# Side-chain replacements in a nanobody against a flavodoxin-like domain

A binding site that mixes exposed hydrocarbon, charged groups and open backbone poses a chemical problem: the binder must cover the greasy parts without stranding the polar ones. The target here, a flavodoxin-like domain-containing protein from Spirochaetota, offered such a surface, with phenylalanine-bearing loops beside lysines and an aspartate-bearing strand.

Target sequence: MRVALIAFIDKPDRRVQNIMQKMANAAASKGNQVDAINGNEDLVNTRLTVYDYIAVCTRPQGLFGGKLPRRISDFLATSGTISGKKGCALVLKSGFSSAKTCKNLMKALEAEGLMLDYFDIVGDEDHAALVGKKIG

Starting nanobody: QVQLQESGGGLVQSGGSLRLSCAASRNISSINETGWYRQAPGNQRELVASITDDDITEYVDSVKGRFTISRDIAENTVYLQMNSLNPEDTAVYYCKGVIYGRGSIDDYWGKGTQVTVSS

Modelled complex:
Amino acid sequence: MRVALIAFIDKPDRRVQNIMQKMANAAASKGNQVDAINGNEDLVNTRLTVYDYIAVCTRPQGLFGGKLPRRISDFLATSGTISGKKGCALVLKSGFSSAKTCKNLMKALEAEGLMLDYFDIVGDEDHAALVGKKIG
Amino acid sequence: QVQLQESGGGLVQSGGSLRLSCAASRNISSINETGWYRQAPGNQRELVASITDDDITEYVDSVKGRFTISRDIAENTVYLQMNSLNPEDTAVYYCKGVIYGRGSIDDYWGKGTQVTVSS
């Protein structure tokens, strides 16, 4: 499958970069064509209509609320329809509200019509490799 | 399954202190997120303070500096130390634990303990 792995993560550190790379590599090892997209810095707004599978990854922000980056809704509104496509919701474990952030992300993607087949909160590189084998 | 049991509530005068305890039926190091919530009559249940399995703590502004959340892994208990109490802190206080990973998120709630702060 052609897979979009889209990250909405501000100021990713080395841990985040390693986790994202492990997921992408594991998905590719299953025979997928994986495009890693920086959703925060994709100024030309990648056309999502060309992908078979949409994976969205973010990290918790805001106090207590598990608030999603506004950039997620802005990007999805301008990148073409994802309605009816398969996909997943992923959150990098980052302090409090990881679980609430994941629930809110699932709701936001389902509101765009994405058919979620998986979700997870990813804490380390070994877990990331397992997650990558489930996307696509 | 996790069972959570709060204790330490009661009646206290304004300016006083209480320590709430949340005893868990399993090792609290396996609980990813623990929070104290409160619900006053006629209000929605609101988060007050939280602690993660990495000991990251957060507080709402109205309790910051007065309340301290902590864990004692040996006692398998999460605490909420409440100082400088005022009548607006009167509520039922609930402990919530969240366990997640491998495609699941499970919430567990205690039954609550009443805190009443008199003038």

Residues are numbered sequentially along each chain, without an antibody numbering scheme. All structures and changes in binding were predicted by computation, and none was confirmed by measurement. Each variant was made from, and compared with, the best design so far, called the working design.

## T52R

Binder T52, in CDR2, lay against target G95 and F96. With arginine in its place, the predicted affinity fell sharply. No reliable binding arrangement emerged, perhaps because a long, charged side chain could not fit so close to the loop.

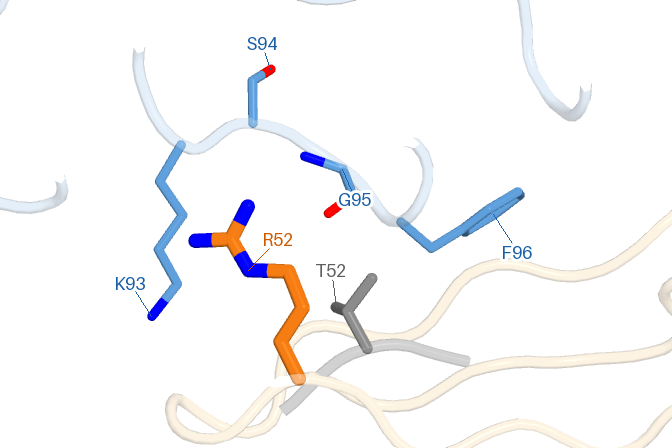
T52R near target K93, S94, G95 and F96, with the old side chain gray, the new one orange and target residues blue. In every panel, a dashed line is a polar contact in that particular model; the discussion ignores those that don't recur across predictions.

## D54Y

Binder D54, also in CDR2, only grazed target K93. The interaction made by the D54Y variant gained predicted strength, and this became the working design.

The tyrosine rested on target G95, as did binder I56. Binder T52 gained a hydrogen bond to the G95 backbone and E33 one to target S97, while binder E33, L47 and S50 left target F96. Glycine leaves its backbone exposed, so the ring may have found a flat surface that helped reseat CDR2.

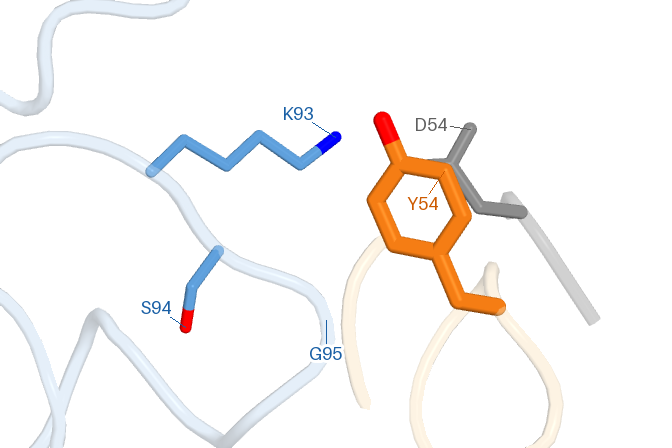
D54Y beside target K93, S94 and G95.

## T52Y

Binder T52 now hydrogen-bonded to the target G95 backbone as well as touching G95 and F96. The T52Y variant was predicted to bind worse. Its ring reached target G95, F96 and S97, but the hydrogen bond vanished and binder Y54 left G95. Together with T52R, this suggested that the position suited a small polar residue.

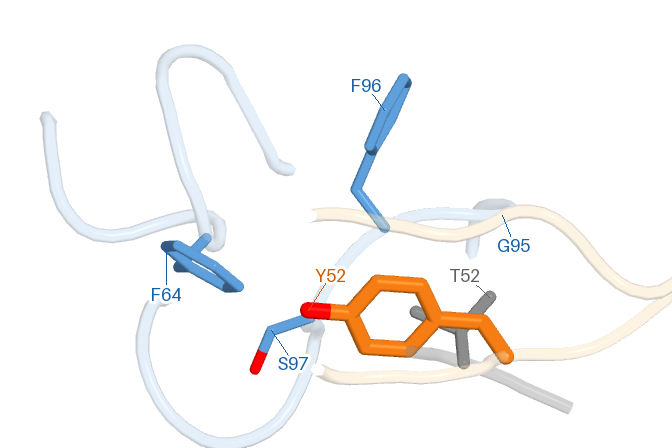
T52Y with target F64, G95, F96 and S97.

## S104D

Binder S104, in CDR3, brushed target F119. With S104D, the modelled complex seemed more loosely bound. Aspartate touched F119 just as lightly, so the contacts did not explain the loss, although repulsion from nearby target D120 was a possibility.

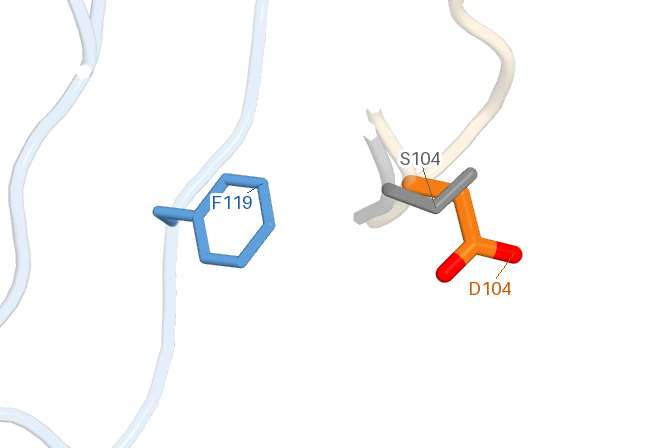
S104D next to target F119.

## D107Q

Binder D107, in CDR3, formed a salt bridge with K103 on a target helix. The prediction classed D107Q as strongly affinity-reducing, and no dependable pose was found. Glutamine can form hydrogen bonds but carries no charge, so the charge pairing was probably important.

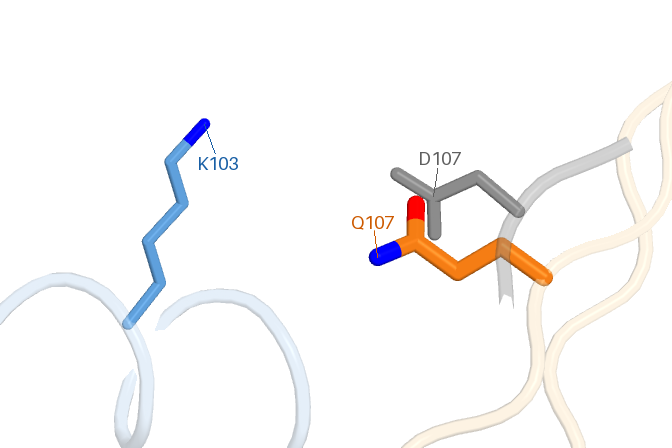
D107Q and target K103.

## G101F

Binder G101, in CDR3, made only marginal contact with target D120. With G101F, the computed affinity fell. The ring itself hardly engaged D120. Binder Y100 gained a hydrogen bond to the target S98 backbone and binder R102 reached target L130, but binder I105 lost target K103. Replacing a flexible glycine may have reshaped the loop at a net cost.

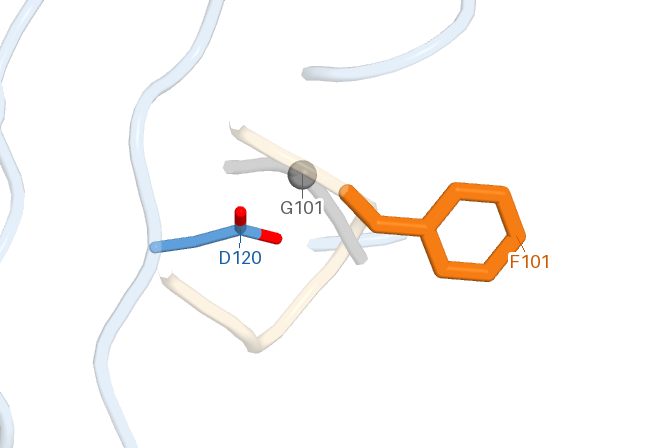
G101F near target D120.

## E58L

Binder E58, in CDR2, lay against target F64 and hydrogen-bonded to the backbone of G65. The interaction made by the E58L variant lost much of its predicted strength.

Leucine contacted target L63 and F64 but could not form the hydrogen bond. Binder R102 gained a backbone bond to target D120, while binder L47 left target F64 and Y54 left G95. Even beside hydrophobic residues, a polar anchor to the backbone appeared to matter more than extra hydrocarbon.

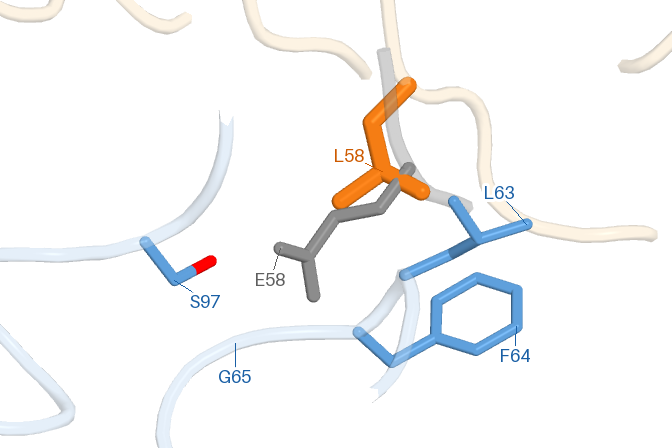
E58L among target L63, F64, G65 and S97.

## G103V

Binder G103, in CDR3, hydrogen-bonded through its backbone to target D120. The G103V variant was expected to bind far worse, and it could not be placed on the target with confidence. Branched valine permits fewer backbone angles than glycine and may have distorted the loop or crowded the target strand.

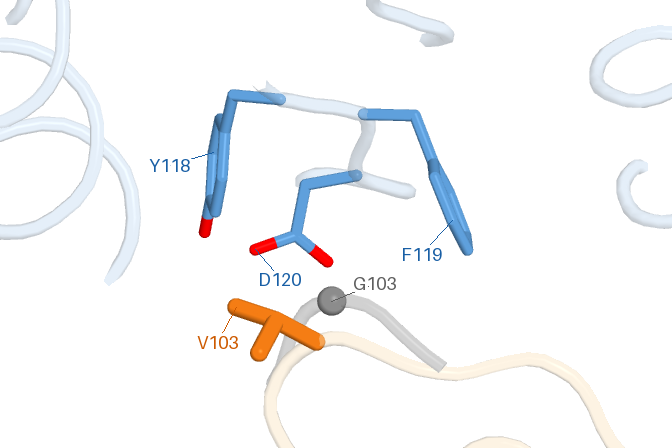
G103V laid onto the earlier design's pose, with target Y118, F119 and D120.

## I56S

Binder I56, in CDR2, covered target G95 and F96. With I56S, the modelled complex seemed much more loosely bound. Serine made no lasting target contact. Binder E33, L47 and S50 returned to target F96, and the E33–S97, T52–G95 and Y54–G95 contacts from binder to target disappeared. The isoleucine had apparently supported the arrangement that arrived with D54Y.

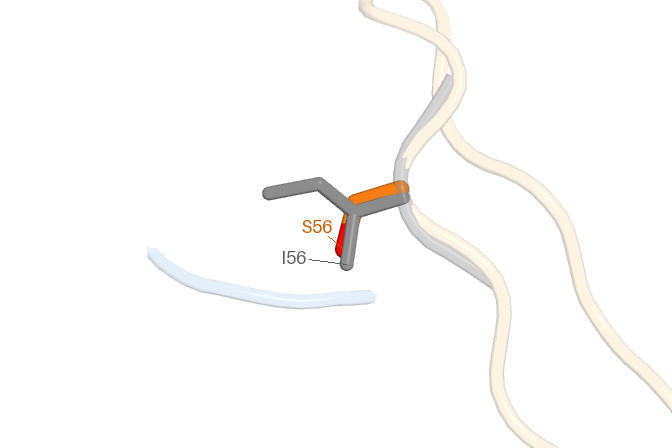
I56S with the old binder laid onto the new pose, where no target residue is close enough to be drawn.

## I56T

Threonine was tried at the same position over target G95 and F96, keeping the branching of isoleucine in a smaller, more polar residue. I56T was computed to be strongly affinity-reducing. It too lacked a steady contact, and the same links to target S97 and G95 were lost, although binder E58 gained target L63. Branching alone seemed unable to replace hydrophobic bulk.

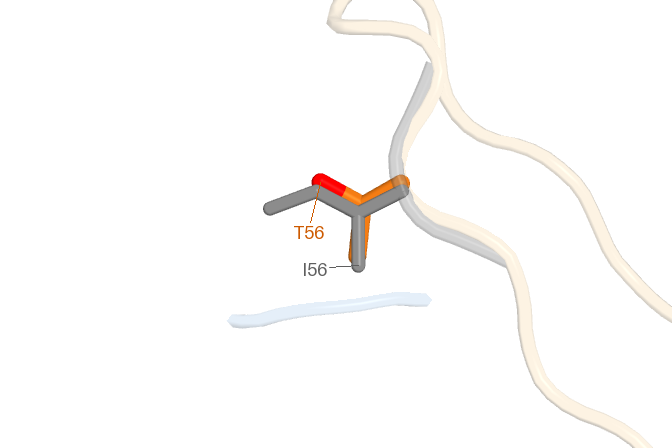
I56T with the old binder laid onto the new pose, again with no target residue near enough to draw.

## E33N

Binder E33, in CDR1, touched target S97 and A99 and hydrogen-bonded to S97 and the backbone of S98 and A99. With E33N, the predicted affinity dropped steeply, and no convincing pose remained. Backbone NH groups at the start of a helix are good partners for a carboxylate, and the shorter, neutral asparagine probably could not serve them as well.

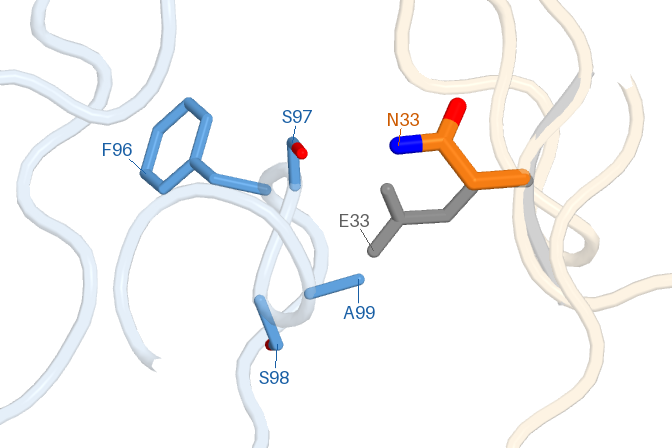
E33N laid onto the earlier design's pose, with target F96, S97, S98 and A99.

## R102N

Binder R102, in CDR3, only skimmed target D120, H127 and L130. The interaction made by the R102N variant kept about the same predicted strength, and the working design was retained. Asparagine bonded to D120 through its backbone, which needs no particular side chain. The arginine's charge therefore seemed to contribute little.

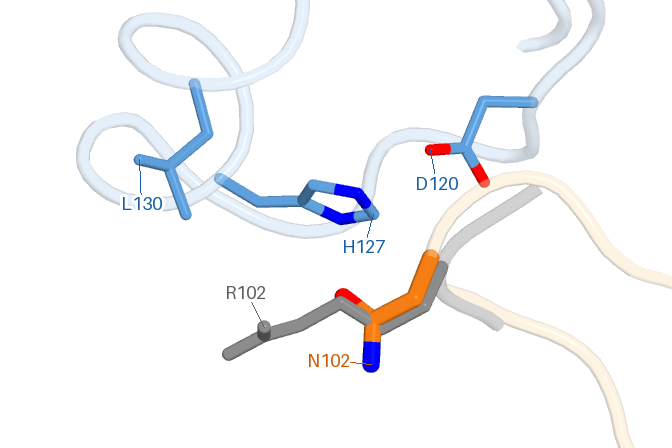
R102N with target D120, H127 and L130.

## Y100R

Binder Y100, in CDR3, nestled against target K93, S98, A99 and I121. The Y100R variant was predicted to bind much worse and gave no trustworthy arrangement. Arginine removed a broad ring and would have brought positive charge toward K93, and either change could have been responsible.

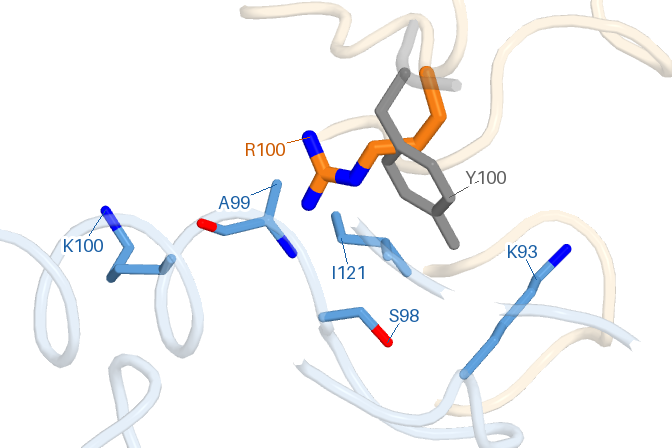
Y100R laid onto the earlier design's pose, with target K93, S98, A99, K100 and I121.

## V98W

Binder V98, in CDR3, scarcely reached target A99. With V98W, the computed complex seemed far more loosely bound. Tryptophan did contact A99, and binder L47, S50 and E58 moved onto target F96. However, binder E33 lost its bond to target S97, and binder T52 lost both F96 and its bond to G95. The large ring may have pushed the binder out of register.

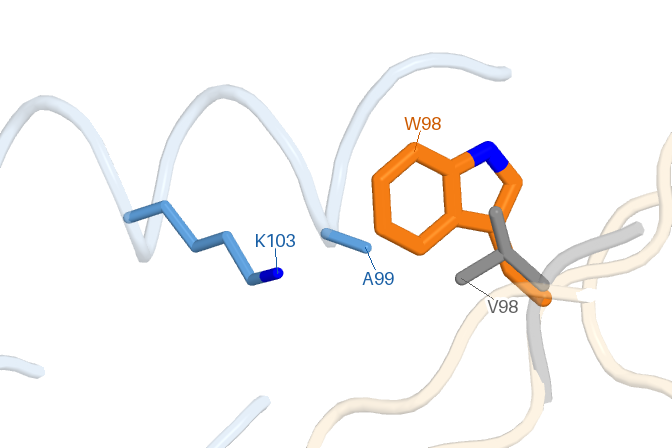
V98W beside target A99 and K103.

## I105L

Binder I105, in CDR3, sat between a target helix and strand, touching A99, C102, K103, F119 and I121. The prediction classed I105L as affinity-enhancing, and it became the working design.

Leucine kept target A99, K103 and F119 but no longer reached C102 or I121, so the contacts alone did not explain the gain. Moving the branch point away from the backbone may have allowed a less strained fit.

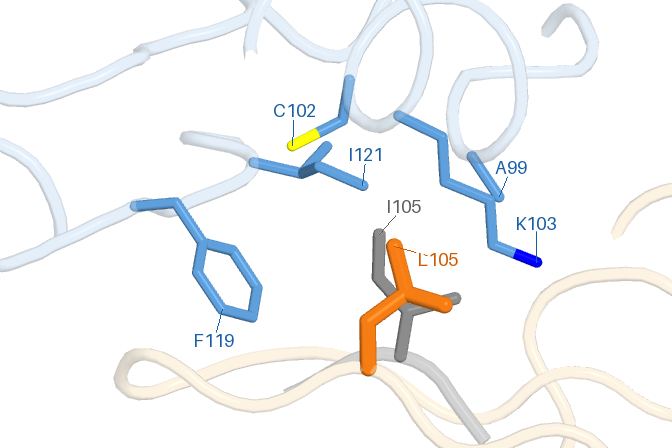
I105L among target A99, C102, K103, F119 and I121.

## The resulting design

The best design overall carried D54Y and I105L. Its interface was modelled with confidence, and it was predicted to bind far better than the starting nanobody.

Final nanobody: QVQLQESGGGLVQSGGSLRLSCAASRNISSINETGWYRQAPGNQRELVASITDYDITEYVDSVKGRFTISRDIAENTVYLQMNSLNPEDTAVYYCKGVIYGRGSLDDYWGKGTQVTVSS

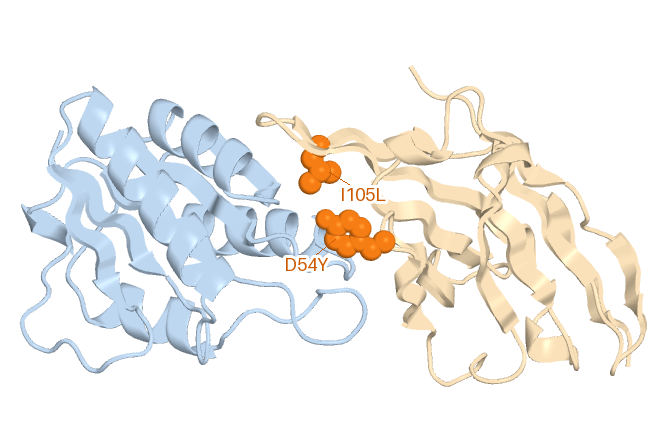
The whole final complex, with the target pale blue, the binder pale orange and the side chains that differ from the start as orange spheres.

## What this target wants from a binder

Over the target loop at G95 and F96, the predictions favored a small hydrogen-bonding residue at binder position 52, an aromatic ring at 54 and a sizeable hydrophobic side chain at 56. Framework residues L47 and V60 covered target F64 in the final model, though neither was varied.

Acidic binder residues were preferred at the polar anchors: E33 at the backbone of target S98 and A99, E58 at the F64 loop, and D107 opposite K103. Binder D53 also paired with target K93 but went untested, as did binder K96, which sat near the like charge of target K103.

In CDR3, the predictions favored tyrosine at binder position 100 against target K93 and I121, leucine at 105 against A99, K103 and F119, and glycines at 101 and 103 beside D120. Position 102 accepted arginine or asparagine. They disfavored added bulk at binder positions 52, 98, 101 and 103, arginine at 100, aspartate at 104, small polar residues at 56, and neutral replacements for the tested acidic anchors.